The target is an archaeal CRM domain-containing protein, possibly a single domain of it: MYHMWKNFQDKPEGFNMKSIPSRILKLSADPSMRPTVRVGKSGSTEAIIAELKDQLENRELVKVKANRGIVGNSSERGGLFTSLAIQTGSRLVFQRGNVAVFWSGK

The starting binder is an antibody Fv: VH: QVQLQESGPGLVKPSQTLSLTCSFSGFSLSTRGYAVGWIRQPSGKGLEWLAHITRSTVKQYNPSLKSRLTISKDTSKNQVSLKITSVTAADTAVYFCARLNLKKTGFDSWGQGTLVTVSS VL: DIQMTQSTSSLSASVGDRVTITCRASQSIFNILNWYQQKPGKAVKLLIYWASKLHSGVPSRFSGSGSGTDYTLTISSLQQEDFATYFCQQHTDAPLTFGQGTKLEIK

Structure prediction before any mutation:
């Protein structure tokens, strides 16, 4: 039972990875939030990762914009933003087109 | 060639701490593009992600085990280690380390795995 | 948590057959989906990433497709070395989760 049902055992426990609060989801979708990190043709460079980490130390949410033309399709955009979340230890909580919002989880 | 190899105790008694080491070659955590993670598989069952660690020491843990897991690295030795405290029979599994390709968002090289049995 | 379901636990086929293995996510995963091949005693291999991209060194008879919650792995002409267990895995959000596997057996 333990392993065959692994996809079902990850119910919220309150002390595991936090659920995204509805407040965070609402704020992350607010179109008035201005991007403060931009990703250029070099992708998720060390400097971009460091900048995003630094902003997330001081802000709950940070919006990132990938400049037009740097990735070819929606899968590549999703891969870029997912990689940024992994490398910064943050959560991807909103994505539309070339913009994404990251939550510090704090 | 990229190679990863798990090293572990084989047999662990309940309530003890399980310590695993992944030694790898053909890449380094001193360069960009990769993380190293741990995945386990009980006999005849599916795969369970446990944790991974990046070159900048960003760590993520499976929340169902987070209080028992500690991942660490030694970049100069090309090693990543995992500790699991307070083991039970449910922790009996083959343990894999694997390289996470951060561009592909996938585990693109895996070790052969090491069996750890928790014997009451 | 995002659950990954492979509705078929085992599948029998012959060399030369076209085989399709399915995987469903409990919510949209935006094509951040991987396929892996596992054989007893061998290292797990990455086959497909981003739902449809072939990993380097993987034979072109393997392909992936799908979007949203529904994804498939296709082997266009089965070879002897393709009998294995196949897992899907999402990386859209932690915890990273795998399907339970589909074992492909010789008929």
């Amino acid at each position: 039972m333990y392993h065959m049902w692994k996809n079902f055992q990850d119910k919220p426990e309150g002390f595991n990875m936090k659920s995204i609060p509805s407040r965070i989801l609402k704020l992350s979708a607010d179109p008035s939030m201005r991007p403060t990190v931009r990703v250029g043709k070099s992708g998720s460079t060390e400097a971009i990762i460091a900048e995003l980490k630094d902003q997330l130390e001081n802000r709950e949410l940070v919006k990132v914009k990938a400049n037009r033309g740097i990735v070819g399709n929606s899968s590549e955009r999703g891969g870029l933003f997912t990689s940024l979340a992994i490398q910064t230890g943050s959560r991807l909580v909103f994505q539309r087109g070339n913009v994404a919002v990251f939550w510090s989880g704090k | 060639q990229v190679q990863l190899q798990e090293s572990g105790p084989g047999l662990v008694k309940p309530s003890q701490t399980l310590s695993l080491t992944c030694s790898f070659s053909g890449f380094s955590l001193s360069t960009r593009g990769y993380a190293v993670g741990w995945i386990r598989q009980p006999s005849g069952k599916g795969l369970e992600w446990l944790a991974h660690i990046t070159r900048s020491t960003v760590k993520q843990y499976n929340p169902s085990l987070k209080s028992r897991l500690t991942i660490s690295k030694d970049t100069s030795k090309n090693q990543v280690s995992l500790k699991i405290t307070s083991v039970t029979a449910a922790d009996t599994a083959v343990y894999f380390c694997a390289r996470l390709n951060l561009k592909k968002t996938g585990f693109d090289s895996w070790g052969q795995g090491t069996l750890v049995t928790v014997s009451s | 948590d995002i659950q990954m379901t492979q509705s078929t636990s085992s599948l029998s086929a012959s060399v030369g057959d076209r085989v399709t293995i399915t995987c469903r996510a409990s919510q949209s995963i935006f094509n951040i989906l991987n396929w892996y091949q596992q054989k007893p005693g061998k290292a797990v291999k990455l086959l497909i990433y981003w739902a449809s991209k072939l990993h380097s060194g993987v034979p072109s008879r393997f392909s992936g497709s799908g979007s949203g919650t529904d994804y498939t792995l296709t082997i266009s002409s089965l070879q002897q070395e393709d009998f294995a267990t196949y897992f899907c895995q999402q990386h859209t959000d932690a915890p990273l989760t795998f399907g339970q596997g589909t074992k492909l057996e010789i008929k």

Binder residues are marked HC (heavy chain) or LC (light chain) and numbered sequentially along each chain, and unmarked residues belong to the target. The site centers on a target helix running through Ser75, Gly79, Thr82, Ser83, Ile86 and Gln87, flanked by Glu46 on another helix and Arg91 on a strand. All complexes here are modeled, and the binding outcomes drawn from them are predictions, not measurements. Each variant is compared with the baseline, the best design so far.

HC Thr54, in CDR-H2, only grazes Ile86. What does T54L do?

Prediction: It is predicted to weaken binding greatly, and no reliable bound arrangement emerges. Leucine may need more room than this position offers.

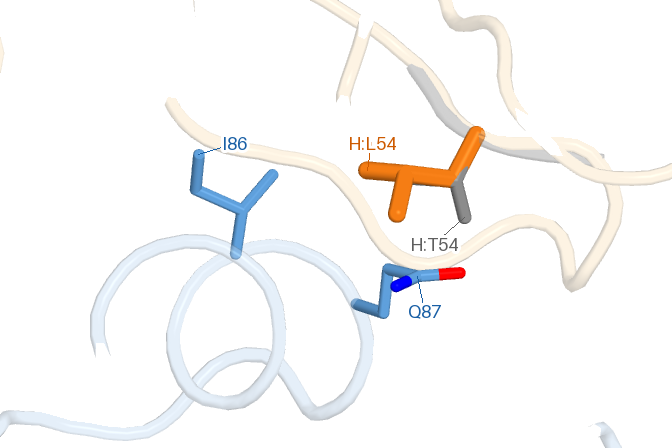
HC T54L is overlaid on the baseline pose near Ile86 and Gln87, with the old side chain gray, the new one orange and target residues blue. In every panel, a dashed line is a polar contact in that particular model; some don't hold up in repeat predictions, and the text doesn't count them.

HC Leu102, in CDR-H3, rests against Ile86 and Gln87 while its backbone hydrogen-bonds to Ser83. How does L102Q compare?

Prediction: This variant is a poorer predicted binder. Its placement is uncertain, but a polar amide plausibly suits the surface around Ile86 less well than leucine does.

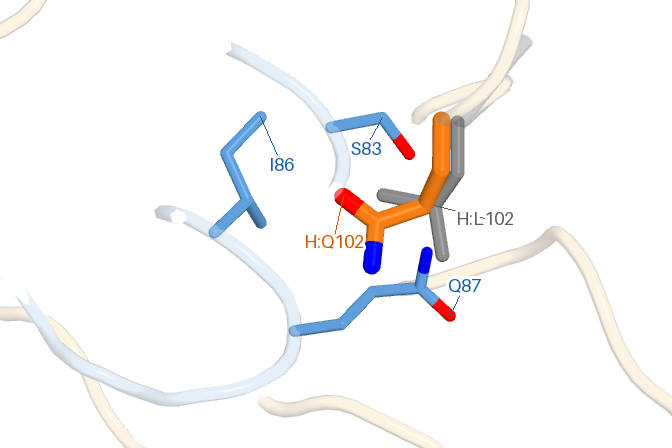
HC L102Q is overlaid on the baseline pose beside Ser83, Ile86 and Gln87.

LC Asp93, in CDR-L3, forms a salt bridge with Arg91. What follows from D93E?

Prediction: The mutation is predicted to impair binding severely and yields no dependable pose. The charge is unchanged, so the extra length of glutamate is the likely difficulty.

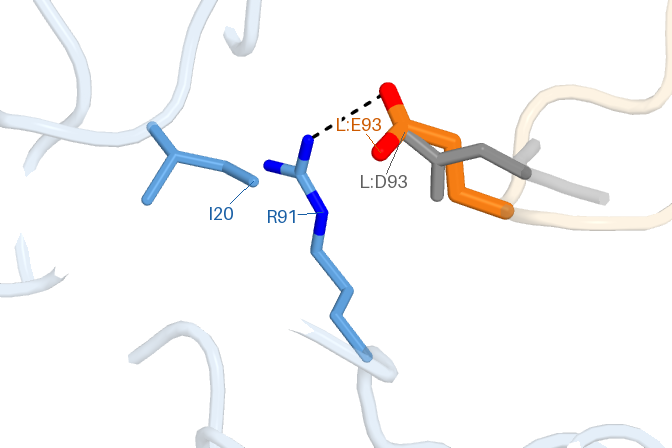
LC D93E is shown with Ile20 and Arg91.

What happens when T54M replaces HC Thr54, with its faint contact to Ile86?

Prediction: The result is a far poorer predicted binder that cannot be placed with confidence. Methionine is more flexible than leucine, but both are larger than threonine, which again suggests limited space.

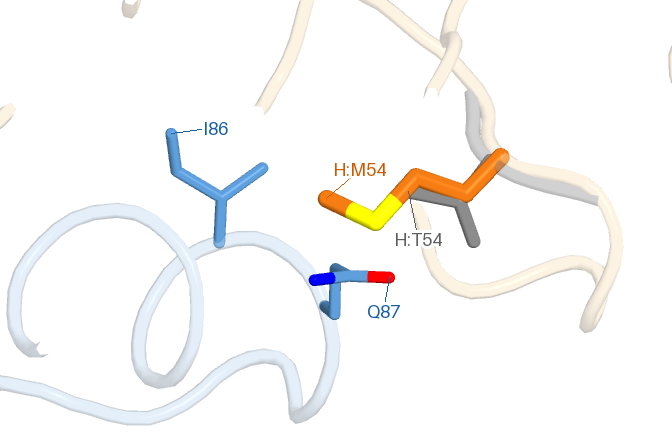
HC T54M is overlaid on the baseline pose near Ile86 and Gln87.

HC Arg55, in CDR-H2, makes a salt bridge with Glu46. How does R55Y fare?

Prediction: It is predicted to improve binding and becomes the baseline. HC Tyr55 lies against Glu46 and hydrogen-bonds to both Glu46 and Gln87, and linking the two helices may be worth more than an exposed charge pair. The binder also shifts, bringing HC Thr105 against Ser83, LC Ile32 against Thr82, and LC Lys53 into a salt bridge with Glu76, any of which could contribute.

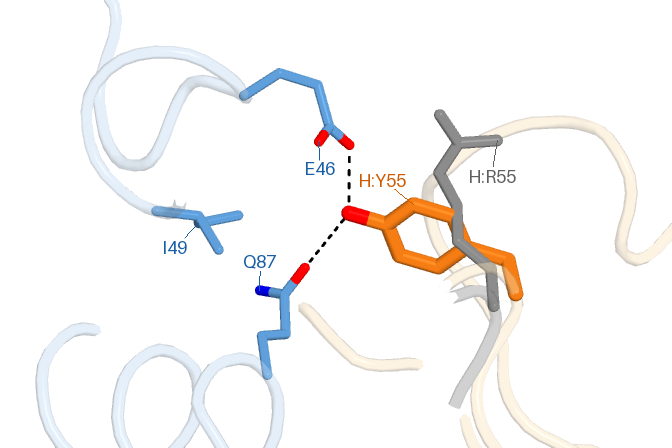
HC R55Y is shown with Glu46, Ile49 and Gln87.

In this baseline, HC Leu102 touches Gln87 and keeps its backbone hydrogen bond to Ser83. What is the effect of L102Y?

Prediction: Binding is predicted to diminish sharply. No trustworthy pose is available, though a bulky ring could keep the loop backbone from approaching Ser83.

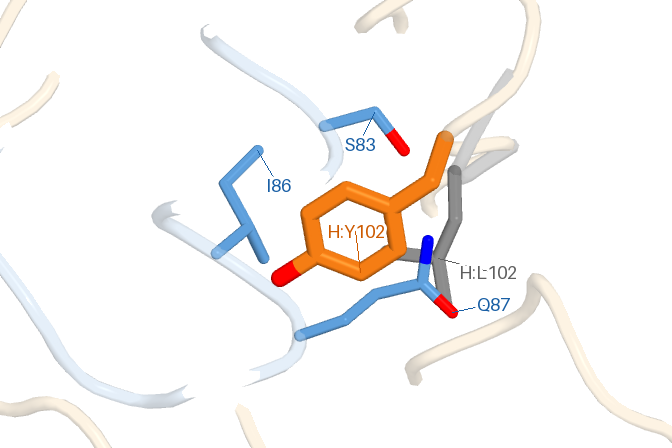
HC L102Y is overlaid on the baseline pose beside Ser83, Ile86 and Gln87.

L102F puts a ring without a hydroxyl in place of HC Leu102, next to Ser83 and Gln87. How does it compare with the baseline?

Prediction: It is a much poorer predicted binder, also without a settled pose. Since both aromatics do badly, the size or shape of the ring is a likelier cause than the hydroxyl.

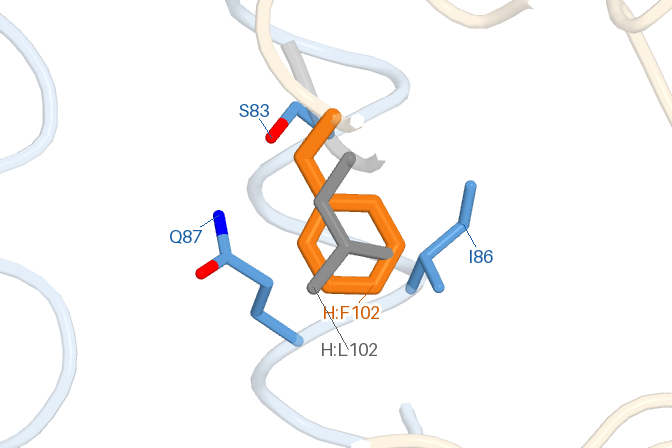
HC L102F is shown with Ser83, Ile86 and Gln87.

With HC Tyr55 in place, LC Asp93 still pairs with Arg91. What does D93E do in this setting?

Prediction: Once more it is predicted to weaken binding greatly, leaving the complex ill defined. The heavy-chain change apparently does not help the longer acid fit.

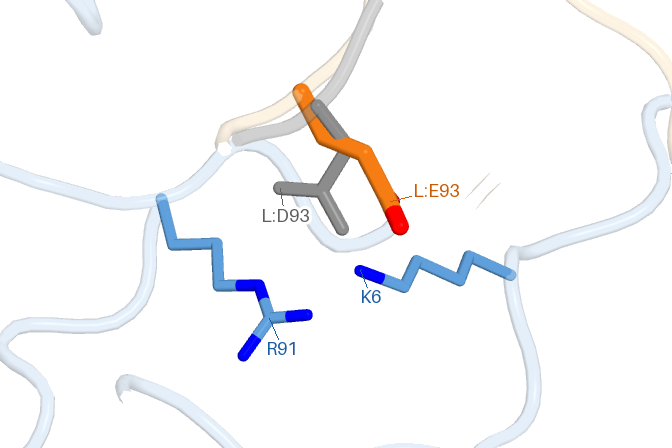
LC D93E is overlaid on the baseline pose with Lys6 and Arg91.

LC Phe30, in CDR-L1, has no consistent contact with the target. What comes of F30Y?

Prediction: Predicted binding is essentially unchanged, so the baseline keeps phenylalanine. LC Tyr30 brushes Ser74 and Gln95, while the pose moves and the salt bridge from LC Lys53 to Glu76 disappears. These changes may be minor or may cancel out.

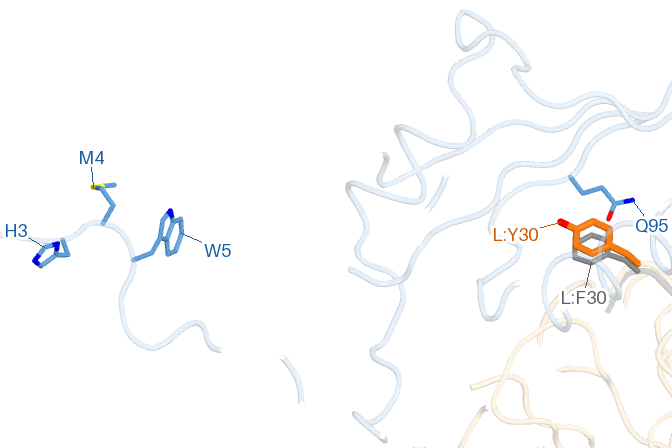
LC F30Y is shown with His3, Met4, Trp5 and Gln95.

HC Tyr55 leans on Glu46 and hydrogen-bonds to it and to Gln87. What does Y55E do?

Prediction: It is predicted to impair binding. HC Glu55 holds no lasting contact, and in the altered pose HC Thr105 leaves Ser83. Glutamate lacks the ring and reach of tyrosine, and Glu46 may also repel it.

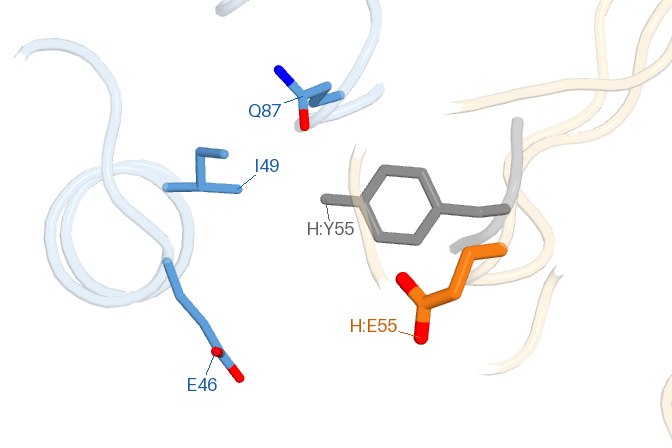
HC Y55E is shown with Glu46, Ile49 and Gln87.

HC Arg32, in CDR-H1, hydrogen-bonds to the Ser44 backbone, lies along Thr45 and Glu46, and forms a salt bridge with Glu46. How does R32Y fare?

Prediction: This is a poorer predicted binder. Tyrosine keeps the packing and the backbone bond and adds a hydrogen bond to Ser44, but the salt bridge is gone. As the binder moves, HC Ser56 bonds to Lys53 and LC Lys53 settles against Glu76, while LC Trp50 parts from Ser75. The positive charge near Glu46 seems to matter more than the added contacts.

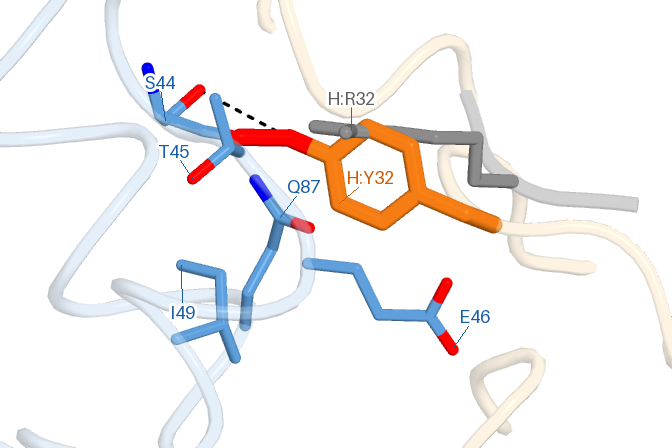
HC R32Y is shown with Ser44, Thr45, Glu46, Ile49 and Gln87.

HC Val58, in CDR-H2, sits in light contact with Lys53 and the stretch from Ile86 to Gly89. What is expected of V58S?

Prediction: It is predicted to diminish binding greatly, and no clear pose is found. Valine may fill a nonpolar space at the end of the helix that the smaller, polar serine leaves open, although such light contacts hardly explain the size of the loss.

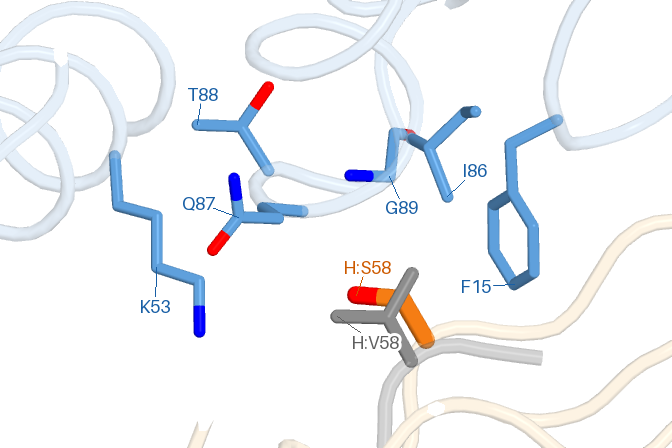
HC V58S is shown with Phe15, Lys53 and Ile86 through Gly89.

Y55N puts a neutral amide where HC Tyr55 links Glu46 and Gln87. What is the result?

Prediction: The mutation is predicted to weaken binding. HC Asn55 makes no stable contact, and a shift separates HC Thr105 from Ser83 and LC Ile32 from Thr82. Together with Y55E, this suggests that a polar group is not enough without the length and packing surface of tyrosine.

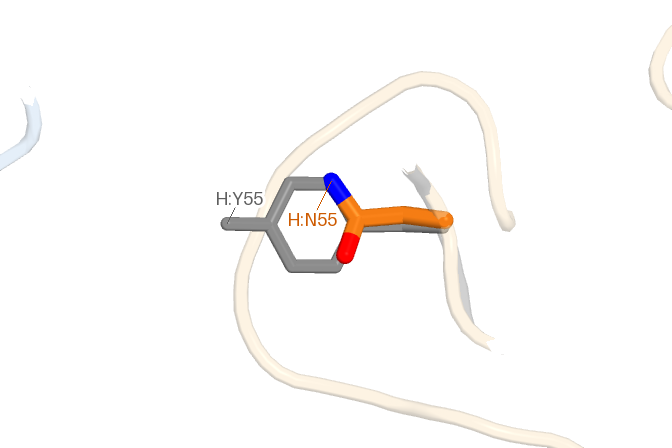
HC Y55N is shown with the baseline binder laid onto the new pose and no target residue close enough to draw.

HC Tyr61, in CDR-H2, makes no regular contact with the target. How does Y61M compare?

Prediction: Predicted binding stays about the same, and the mutation is not kept. The pose shifts, but methionine does not engage the target either, so the position probably contributes little directly.

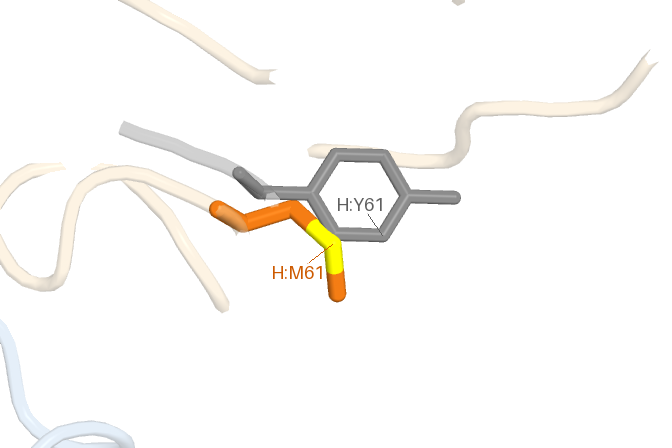
HC Y61M is shown with no target residue close enough to draw.

HC Thr105, in CDR-H3, sits against Thr82, Ser83 and Ile86. What does T105V do?

Prediction: It is predicted to boost binding and joins HC R55Y in the baseline. HC Val105 contacts Gly79 and Ser83 in an adjusted pose that lacks the salt bridge from LC Lys53 to Glu76. Valine keeps the branched shape of threonine but trades a hydroxyl for a methyl, which may suit the close approach to the helix that a glycine allows.

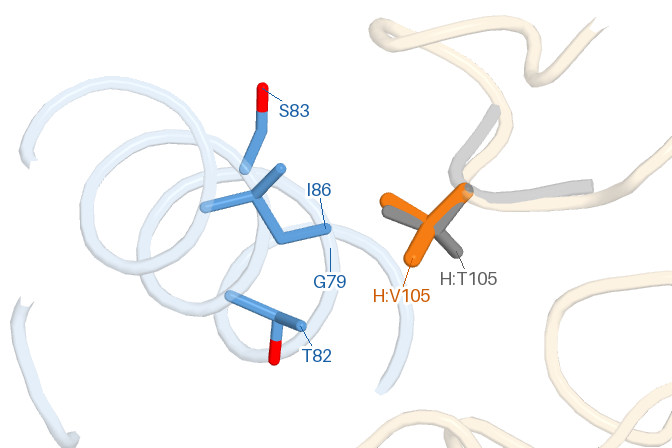
HC T105V is shown with Gly79, Thr82, Ser83 and Ile86.

LC His91, in CDR-L3, rests on Ile86. What follows from H91V?

Prediction: This variant is a better predicted binder and becomes the baseline. LC Val91 only skims Thr82 and Ile86, but the binder resettles. HC His52 and HC Leu100 now meet Ile86 as HC Leu102 loses contact with it, and LC Phe30 reaches Leu92. The benefit is probably indirect, with a smaller side chain letting other residues close in.

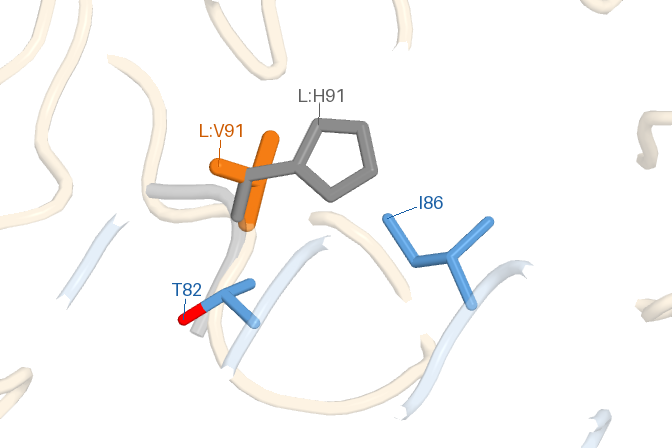
LC H91V is shown with Thr82 and Ile86.

HC Thr54 remains just within reach of Ile86. How does T54R fare?

Prediction: It is predicted to impair binding severely, with no convincing pose. Leucine, methionine and arginine differ in chemistry, so their shared bulk is the simplest explanation.

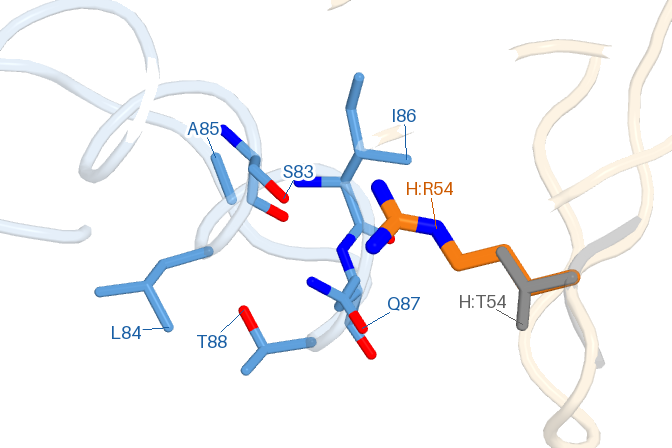
HC T54R is overlaid on the baseline pose beside Ser83 through Thr88.

LC Asp93 keeps its salt bridge to Arg91 in the baseline carrying HC Val105 and LC Val91. What does D93E do here?

Prediction: It is predicted to diminish binding, though by less than in the earlier settings. LC Glu93 still pairs with Arg91 in a shifted pose, so the contacts alone do not explain the loss. The longer side chain may make the same pairing with less favorable geometry.

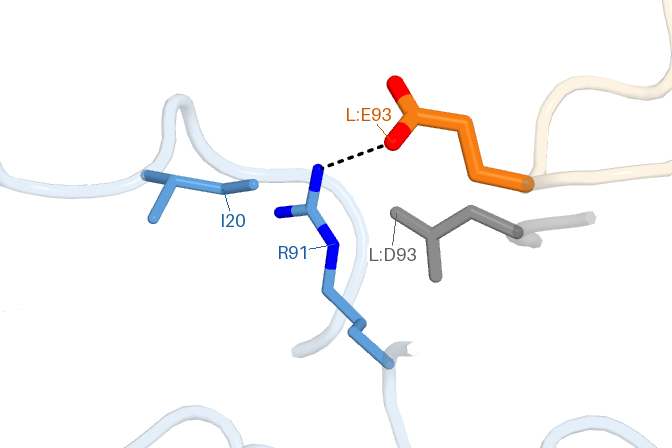
LC D93E is shown with Ile20 and Arg91.

The best design overall carries HC R55Y, HC T105V and LC H91V, and it is a far better predicted binder than the start, with a confidently modeled interface: VH: QVQLQESGPGLVKPSQTLSLTCSFSGFSLSTRGYAVGWIRQPSGKGLEWLAHITYSTVKQYNPSLKSRLTISKDTSKNQVSLKITSVTAADTAVYFCARLNLKKVGFDSWGQGTLVTVSS VL: DIQMTQSTSSLSASVGDRVTITCRASQSIFNILNWYQQKPGKAVKLLIYWASKLHSGVPSRFSGSGSGTDYTLTISSLQQEDFATYFCQQVTDAPLTFGQGTKLEIK

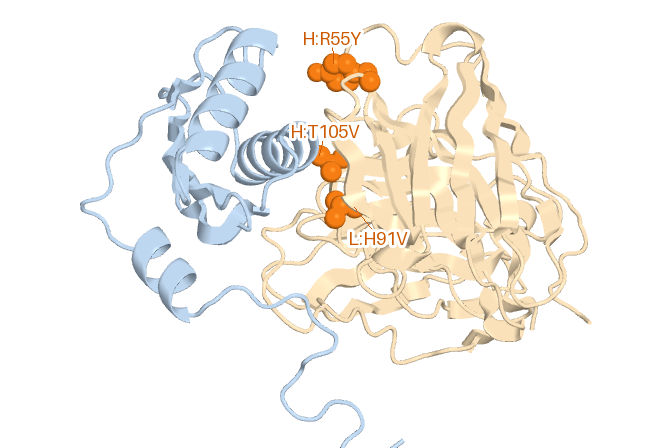
The whole final complex is shown with the target pale blue, the binder pale orange and the side chains that differ from the start as orange spheres.

Against this target, the predictions favor mostly nonpolar packing along the central helix. HC Leu102 lies on Gln87 with its backbone bonded to Ser83, HC Val105 meets Ser83, and HC Val58 meets Gln87. A compact valine at LC 91 appears to let HC His52 and HC Leu100 cover Ile86. LC Ile32 and LC Trp50 cover the region around Gly79, though neither is varied here, and LC Phe30 extends the interface to Leu92 and Gln95.

At the edges, the predictions favor polar groups with a particular reach: arginine at HC 32 for Ser44 and Glu46, tyrosine at HC 55 to link Glu46 with Gln87, and aspartate at LC 93 for Arg91. They disfavor larger replacements for HC Thr54, glutamine or aromatic rings at HC 102, serine at HC 58, shorter polar residues at HC 55, tyrosine at HC 32, and even the modest lengthening of LC Asp93 to glutamate.